Interviewer: What chemical problem does this site pose?

Designer: The target, ribosomal protein S18-alanine N-acetyltransferase from Gemmatimonadota, mixes aromatic rings and exposed backbone with acidic and basic patches. A binder has to cover the greasy parts without leaving polar groups buried and unpaired. Every structure and outcome here is computed, with no measurement behind it.

Interviewer: The target sequence is: MAAAEGVAPATVRAMRPADLDAVMLIERRSFTAPWEESTFRGLMRRPSAALLVAEFEDELAGYSVMWFAADEGELGDIAVTPERRGTGVGRLLLRESIAVAVSRGTRALYLEVRETNEVARRLYATFGFAVVGVRKLYYTEPVEDAIVMKLALQDEVR

The starting minibinder, 64 residues long, is: MDEIISQRPSPKYLLWVLMFDKNGKLVDYVIISERMYERFKAENGNKFRLEVYTEEEFKKILAQ

Predicted starting complex, target first:
Amino acid sequence: MAAAEGVAPATVRAMRPADLDAVMLIERRSFTAPWEESTFRGLMRRPSAALLVAEFEDELAGYSVMWFAADEGELGDIAVTPERRGTGVGRLLLRESIAVAVSRGTRALYLEVRETNEVARRLYATFGFAVVGVRKLYYTEPVEDAIVMKLALQDEVR
Amino acid sequence: MDEIISQRPSPKYLLWVLMFDKNGKLVDYVIISERMYERFKAENGNKFRLEVYTEEEFKKILAQ
Repeated sequence: MAAAEGVAPATVRAMRPADLDAVMLIERRSFTAPWEESTFRGLMRRPSAALLVAEFEDELAGYSVMWFAADEGELGDIAVTPERRGTGVGRLLLRESIAVAVSRGTRALYLEVRETNEVARRLYATFGFAVVGVRKLYYTEPVEDAIVMKLALQDEVR
Repeated sequence: MDEIISQRPSPKYLLWVLMFDKNGKLVDYVIISERMYERFKAENGNKFRLEVYTEEEFKKILAQ
């Protein structure tokens, strides 16, 4: 899938409260155990969290959610609306999410992903995420292990 | 096609961590995963008294 086949570029910005209806539509279509709107709203109030949205032609195409403590971060949620999958929106969101983590001084960014989600795992690997663990029976509906992946962002001495 | 779907399995894995000073005043709170909590407690537990809640429990506290 070529990301540049005449598709106008998506843009990424901070999530706003007015986005939440659209976020929830994507969330419910994307996950069998979706978060509730109150979870997104609560995270938006905290300086220790970063919530991003991707827009395409003034419509919300996707979002990501991160939280940080000390020098670590987690990418807790990332989703692209079904109509925009395979157009590069997910790659853009991930790139911008990592940029935000870097700007906050994060040294390691973690995520969990379904063991069987090979598309996502391959994408994460192209950004330098490496497998560091497994969480048994972490997901439900269906029950499935999670692969834990880590992106190291700290430069070593040269 | 890039399908990016990653999510924690439920809100019970997110913790609302309230931070109280020596006088019992709520100074701040953070929302972090249980994985991050152990390090957070090690770094902050001597400076603050920490109370840990689920989202549902926190909503009840906030409503007062």

How do they meet?

Designer: The binder's N-terminal loop runs past the target's Phe31, Trp35 and Ile78. Its strands and first helix cover the target's Trp67 and Glu74, and reach Arg46. Each step alters the best binder so far, the incumbent, and is compared with it.

Interviewer: The first step is D2W with I31T. What happens?

Designer: It ranks far worse, and no reliable pose emerges. Binder Asp2 only grazes the target, whereas binder Ile31 rests on the target's Gly42, Leu43 and Arg46. A smaller, polar threonine may cover that patch poorly, though the new tryptophan could also be responsible.

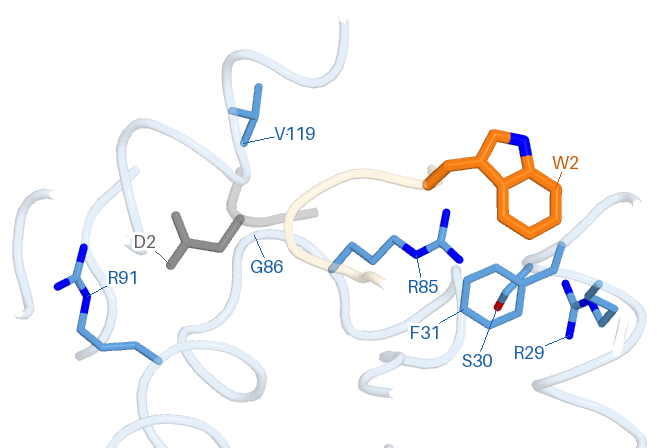
D2W near target Arg85 and Gly86, with the variant laid onto the earlier pose; close-ups show old side chains gray, new ones orange and target residues blue. Throughout, dashed lines are the polar contacts of just the one model drawn; some don't hold up in repeat predictions, and the text doesn't count them.

Interviewer: What about I5N, S6G and E55Q?

Designer: The calculation disfavors them. Binder position 5 gives up its packing against target Phe31 and Arg85. Gly6 keeps the backbone bond to target Ile78 but loses serine's bond to the Glu112 backbone, and Gln55 holds target Thr39 while releasing Ser38. Any of these losses could contribute.

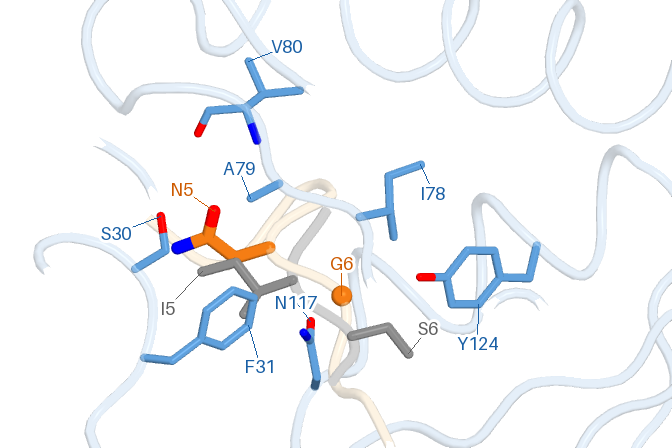
S6G and I5N near target Phe31, Ile78 and Asn117.

Interviewer: And E3D with P9V?

Designer: This pair ranks better and becomes the incumbent. Binder Asp3 adds a salt bridge to target Arg85. Where Pro9 lay against target Tyr138, Val9 contacts Trp67 and Gly76, and its backbone hydrogen-bonds to Trp35 and Gly76. Valine has the backbone NH that proline lacks, which plausibly helps. The loop also shifts, with binder Ile5 replacing Ile4 against target Gly90 and Leu123. Neither change is tested alone.

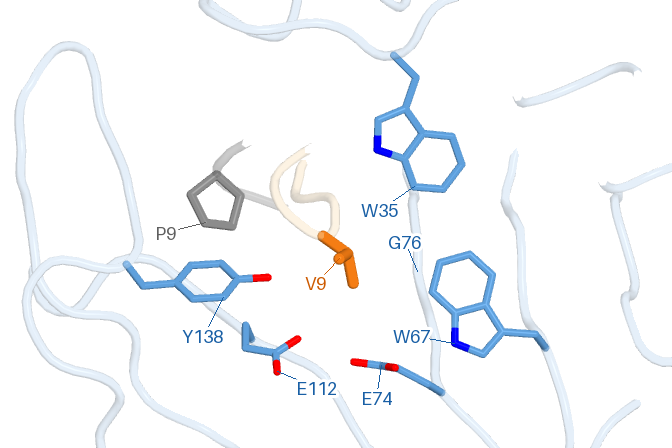
P9V near target Trp35, Trp67 and Gly76, with the old binder laid onto the new pose.

Interviewer: How do P11L, R35E and E55F fare?

Designer: Far worse, with no trustworthy complex predicted. In the incumbent, binder Arg35 pairs with target Glu74 and Glu112, so a glutamate there might be repelled. The step also replaces binder Pro11, which sits on target Ala33 and Trp35, and Glu55, which hydrogen-bonds to target Ser38 and Thr39.

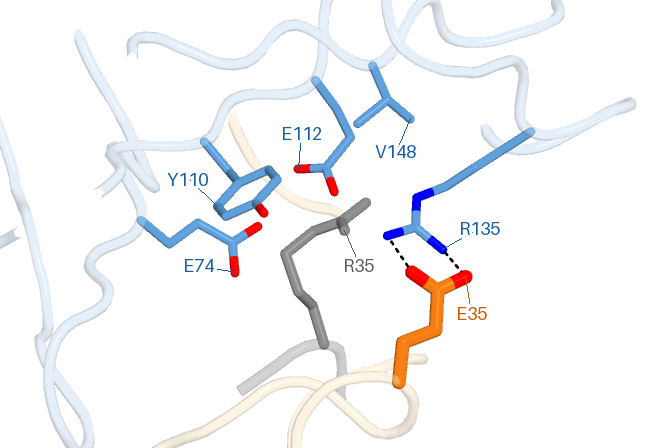
R35E with target Glu74, Tyr110 and Glu112.

Interviewer: Next come I31W, R35V and F40Y.

Designer: They rank far worse, and the binder's placement becomes uncertain. Tryptophan may be too large where binder Ile31 meets target Thr39, Gly42 and Leu43, and valine cannot make Arg35's salt bridges. Binder Phe40 has only a glancing contact to lose. These remain guesses without a dependable pose.

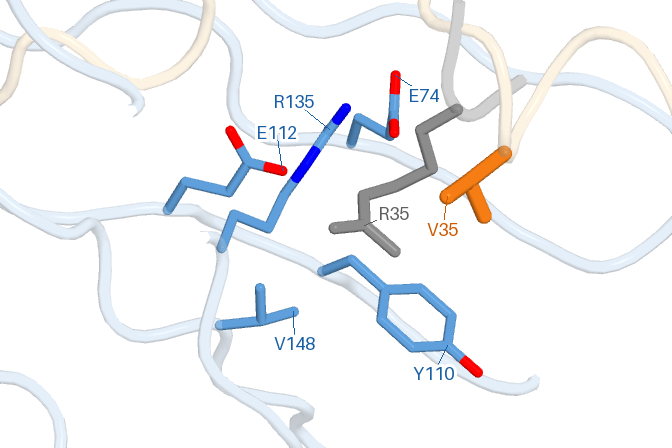
R35V with target Glu74, Glu112 and Arg135.

Interviewer: What do S10T, K12Y and R39K do?

Designer: They are predicted to be harmful, although the local contacts hardly explain why. Binder Thr10 still holds target Tyr138, position 12 stays peripheral, and Lys39 keeps the salt bridge to target Glu72 while adding Asp71. Packing against target Ala69 and Ala70 is lost there, as are contacts with Arg45 elsewhere.

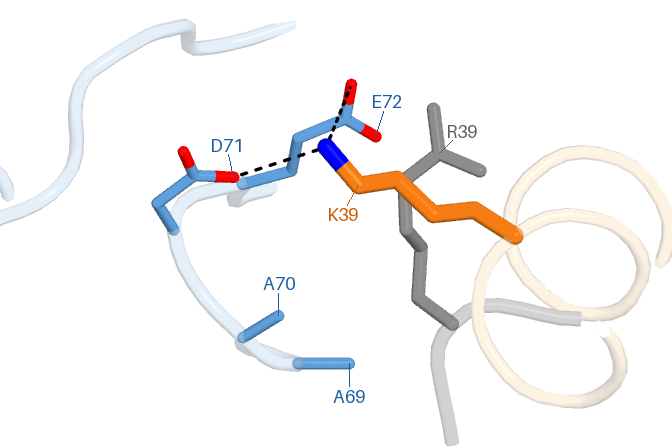
R39K beside target Ala69, Ala70, Asp71 and Glu72.

Interviewer: Then I5N, Q7S and R8H?

Designer: The calculation favors these, and all three carry forward. Binder His8 retains arginine's contacts with target Phe31, Trp35 and Asp77, adding a hydrogen bond to Glu27 and a backbone bond to Tyr139. A compact polar ring seems suited to that aromatic, acidic setting. Binder Ser7 keeps the backbone pairing with target Ile78, touches Val113 and bonds to Tyr124. Asn5 surrenders isoleucine's hydrophobic contacts, while binder Asp2 gains target Phe31, Thr32 and Arg114. Since I5N also appears in a losing step, its own contribution is unclear.

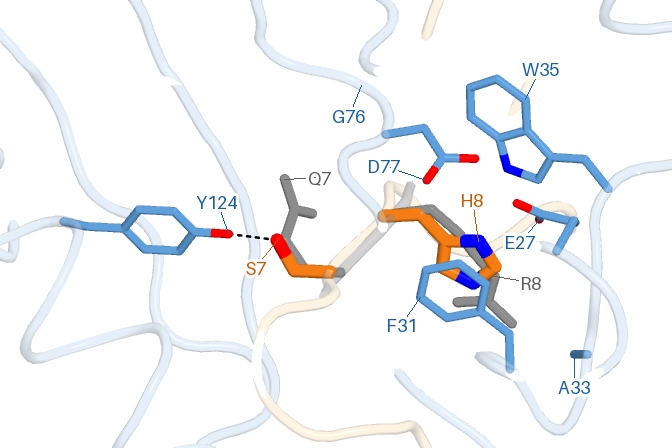
R8H and Q7S among target Glu27, Phe31, Trp35, Asp77 and Tyr124.

Interviewer: How about V9Q, L14W and M36N?

Designer: That combination ranks far worse. Binder Gln9 adds hydrogen bonds to target Glu74 and Glu112, and Trp14 adds a contact with target Thr39. But Asn36 trades methionine's broad coverage of target Trp67, Phe68, Ala69 and their neighbors for a bond to Glu74. The new polar contacts may not repay the lost packing, since burying polar groups means stripping away their water.

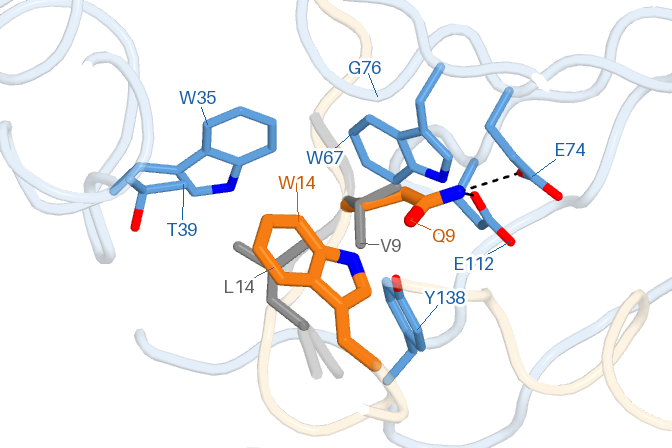
V9Q and L14W near target Trp35, Trp67, Glu74 and Glu112.

Interviewer: What of I4L with Y29G?

Designer: The variant ranks worse. Binder Leu4 touches target Val119 just as isoleucine does. Gly29 loses tyrosine's contacts with target Arg45, bonding through its backbone to Arg46 instead, and binder Asp28 loses its bridge to Arg45. Glycine is the likelier cause, as it removes a ring and tends to destabilize strands.

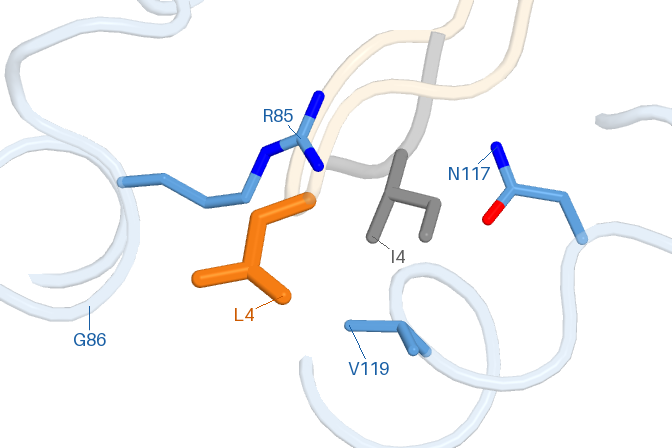
I4L near target Asn117 and Val119.

Interviewer: Suppose we take S10V, K12H and R35Y.

Designer: These are disfavored. Binder Val10 preserves the contacts with target Tyr138 and Tyr139, and His12 finds no steady partner. Tyr35 lies against target Tyr110 and Val148 but forfeits the bridges to Glu74 and Glu112. Binder His8 also loses its backbone bond to target Tyr139, so the cause could lie in either region.

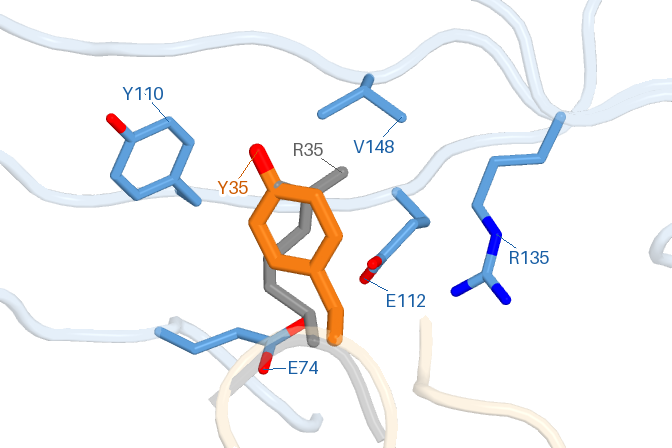
R35Y among target Glu74, Tyr110, Glu112 and Val148.

Interviewer: And V9F, S10I and M36H?

Designer: The prediction is that they are very harmful. Binder Phe9 and Ile10 keep the old contacts, with Phe9 also reaching target Glu112. His36 bonds to target Glu72 but leaves Trp67 and Phe68, and binder Ser6 slips from target Ala79 and Asn117. Lost methionine packing and a crowded loop are both plausible explanations.

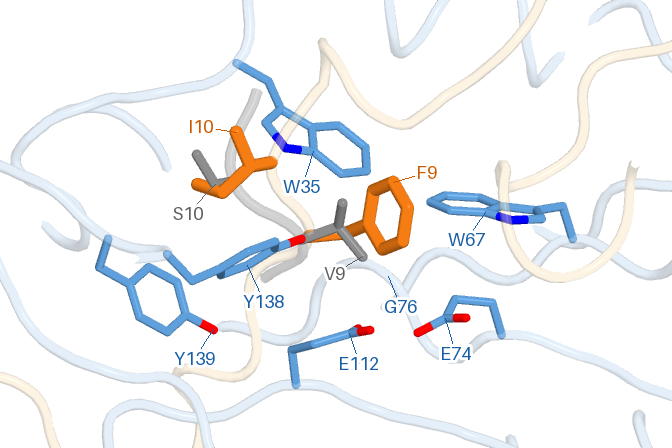
V9F and S10I near target Trp67, Glu112, Tyr138 and Tyr139.

Interviewer: What comes of S6L, S10F and P11M?

Designer: A far worse ranking. Binder Ser6 nestles against target Phe31 and Ala79 and hydrogen-bonds to the Val80 backbone; leucine lacks the hydroxyl and makes only faint contacts. Phe10 exchanges target Tyr139 for Ala33 and Thr140, while Met11 keeps Trp35 but leaves Ala33. Together, the larger side chains may unseat the loop.

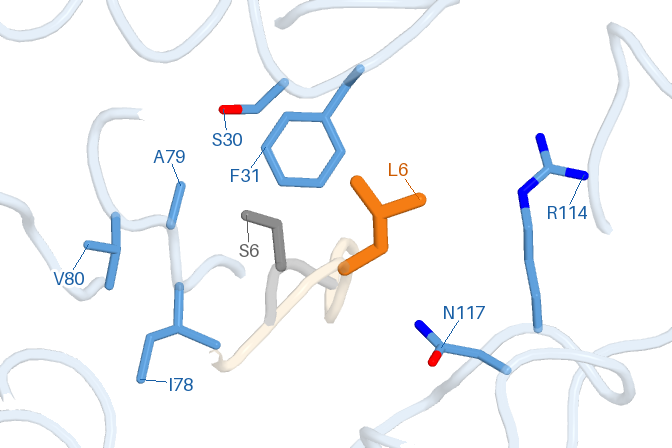
S6L near target Phe31, Ala79, Val80 and Asn117.

Interviewer: Now H8N with Y13K.

Designer: This is strongly disfavored. Binder Asn8 retains target Phe31, Asp77 and Tyr139 but loses Glu27 and Trp35, suggesting that histidine's ring and reach matter. Lys13 still touches target Tyr138, although without an aromatic face, so it may share the cost.

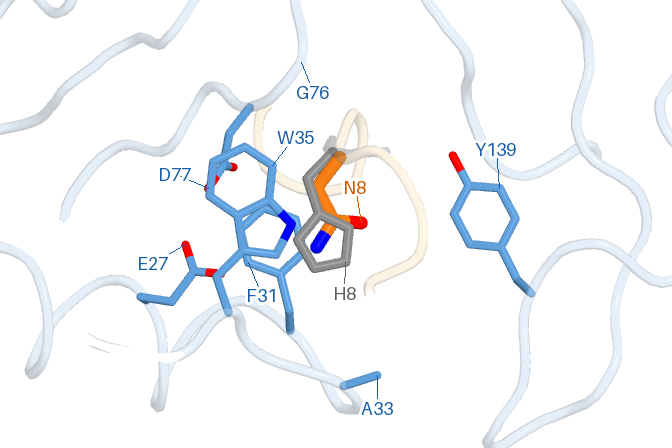
H8N among target Glu27, Phe31, Trp35 and Asp77.

Interviewer: What about S6Y and V9F?

Designer: They rank far worse, despite touching more of the target. Binder Tyr6 adds target Ser30 and Arg85 but loses the bond to Val80. Phe9 extends to target Leu75, Leu111 and Glu112, while binder Asp2 loses its partners. My inference is that the rings are too bulky for this stretch.

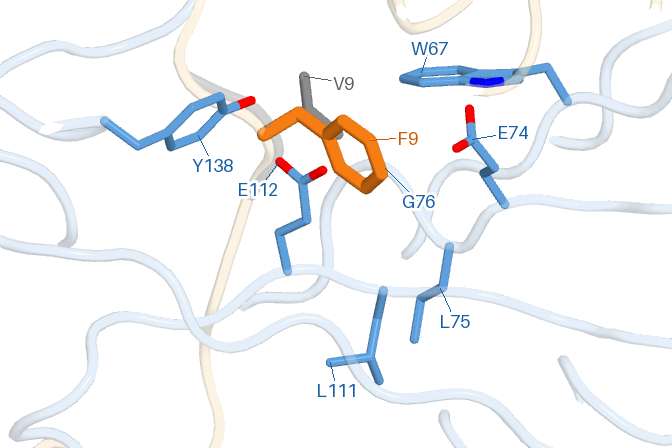
V9F among target Trp67, Leu75, Leu111 and Glu112.

Interviewer: How does D2H with R39L compare?

Designer: It is predicted to be harmless, with no gain either, so the incumbent stays. Binder His2 gives up target Phe31, Thr32 and the Arg114 salt bridge. Leu39 still touches target Glu72 without pairing charges. Those bridges look dispensable, perhaps because water competes for them. Losing Asp2's contacts is therefore a weak explanation for other outcomes.

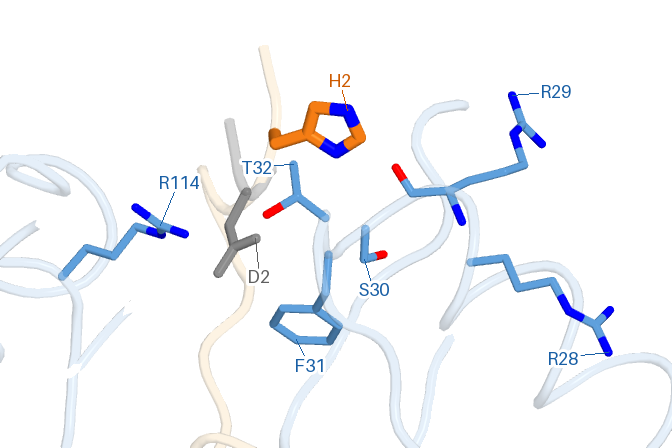
D2H near target Ser30, Phe31, Thr32 and Arg114.

Interviewer: And K12S with K59R?

Designer: The ranking is about the same, and neither is kept. Binder position 12 goes from marginal contact to nothing steady. Arg59 merely brushes target Glu36, where lysine forms a salt bridge, so that pairing seems to contribute little.

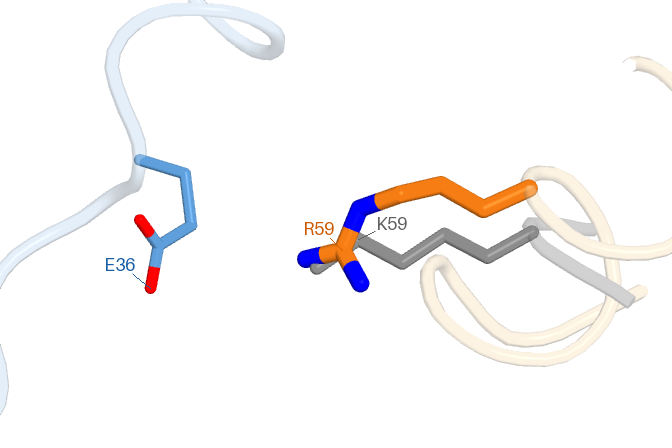
K59R beside target Glu36.

Interviewer: What happens with D3G and R35N?

Designer: They rank about level with the incumbent, which remains. Binder Gly3 releases target Ser30 and Arg85, and Asn35 loses the bridges to target Glu74 and Glu112. So arginine at binder position 35 is not essential, at least in this pairing. The earlier losses there may reflect unsuitable replacements or the accompanying changes.

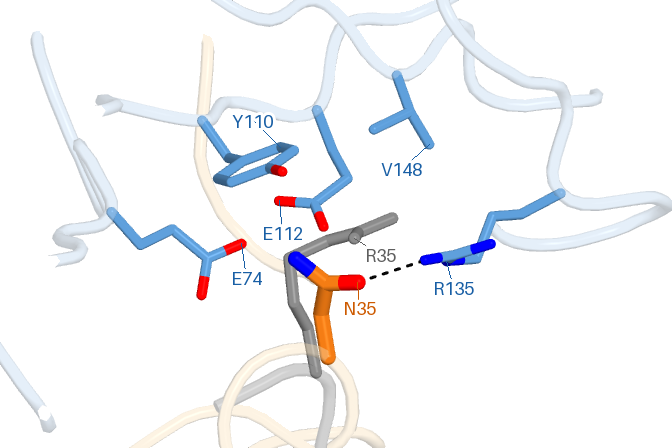
R35N with target Glu74, Tyr110 and Glu112.

Interviewer: Consider H8Y, L14W and S33N.

Designer: They rank far worse and yield no credible binding pose. In the incumbent, binder His8 and Leu14 both meet target Trp35, while Leu14 and Ser33 meet Trp67, and Ser33 bonds to Glu74. Enlarging all three could overcrowd the surface around those tryptophans.

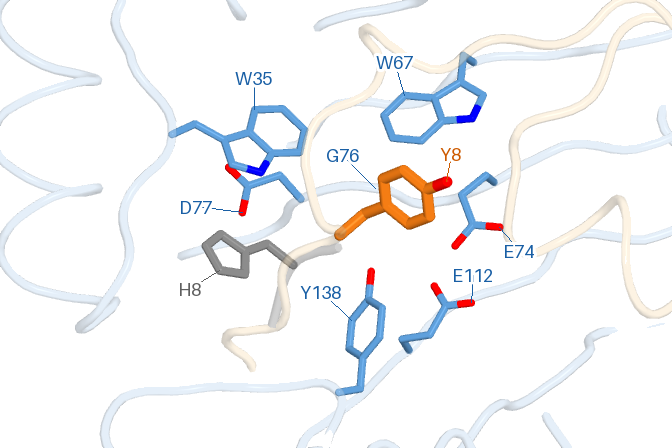
H8Y with target Trp35, Gly76 and Asp77.

Interviewer: What about Y13H, I32L and E43K?

Designer: The calculation disfavors them. Binder His13 and Leu32 keep their respective target partners, Tyr138 and Trp67. Lys43 loses glutamate's hydrogen bond to the backbone of target Ala70, possibly because lysine cannot serve as an acceptor. Subtler differences in packing could matter too.

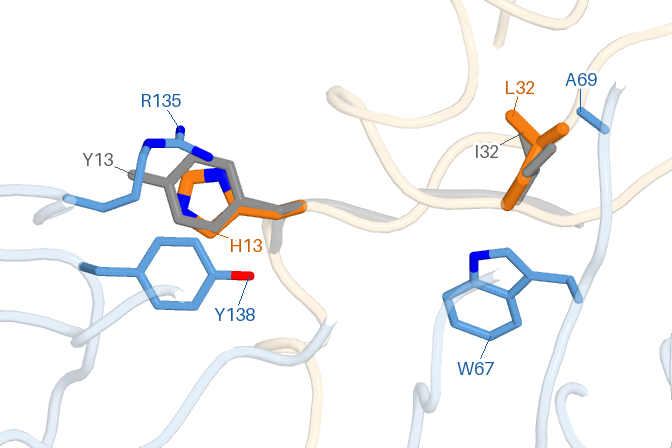
Y13H and I32L near target Tyr138 and Trp67.

Interviewer: Which design is best overall?

Designer: The one carrying E3D, I5N, Q7S, R8H and P9V, all in the N-terminal loop. It ranks far better than the start, with a confidently predicted interface.

Its sequence is: MDDINSSHVSPKYLLWVLMFDKNGKLVDYVIISERMYERFKAENGNKFRLEVYTEEEFKKILAQ

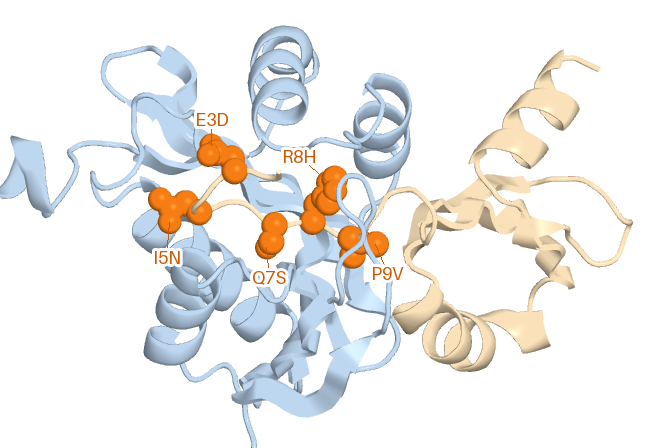
The whole final complex, with the target pale blue, the binder pale orange and side chains that differ from the start as orange spheres.

Interviewer: So what does this target want from a binder?

Designer: The predictions favor a closely fitting loop whose backbone bonds to target Trp35, Gly76, Ile78, Tyr138 and Tyr139. On the binder, that means small hydroxyl-bearing serines at 6 and 7, histidine at 8 between target Glu27 and the aromatic rings, a compact valine at 9, and serine at 10.

They also favor retaining the binder's packing residues: Leu14 and Met36 against target Trp67, Ile31 against Leu43, and Tyr29 against Arg45. Because changes always come in groups, these preferences are inferences.

Salt bridges from binder positions 2, 3, 35, 39 and 59 appear individually negotiable, though glutamate, valine and tyrosine at 35 all occur in disfavored designs. The things to avoid are bulky replacements at binder positions 6, 9, 10 and 14, polar substitutes for Met36, and adding contacts at the expense of fit.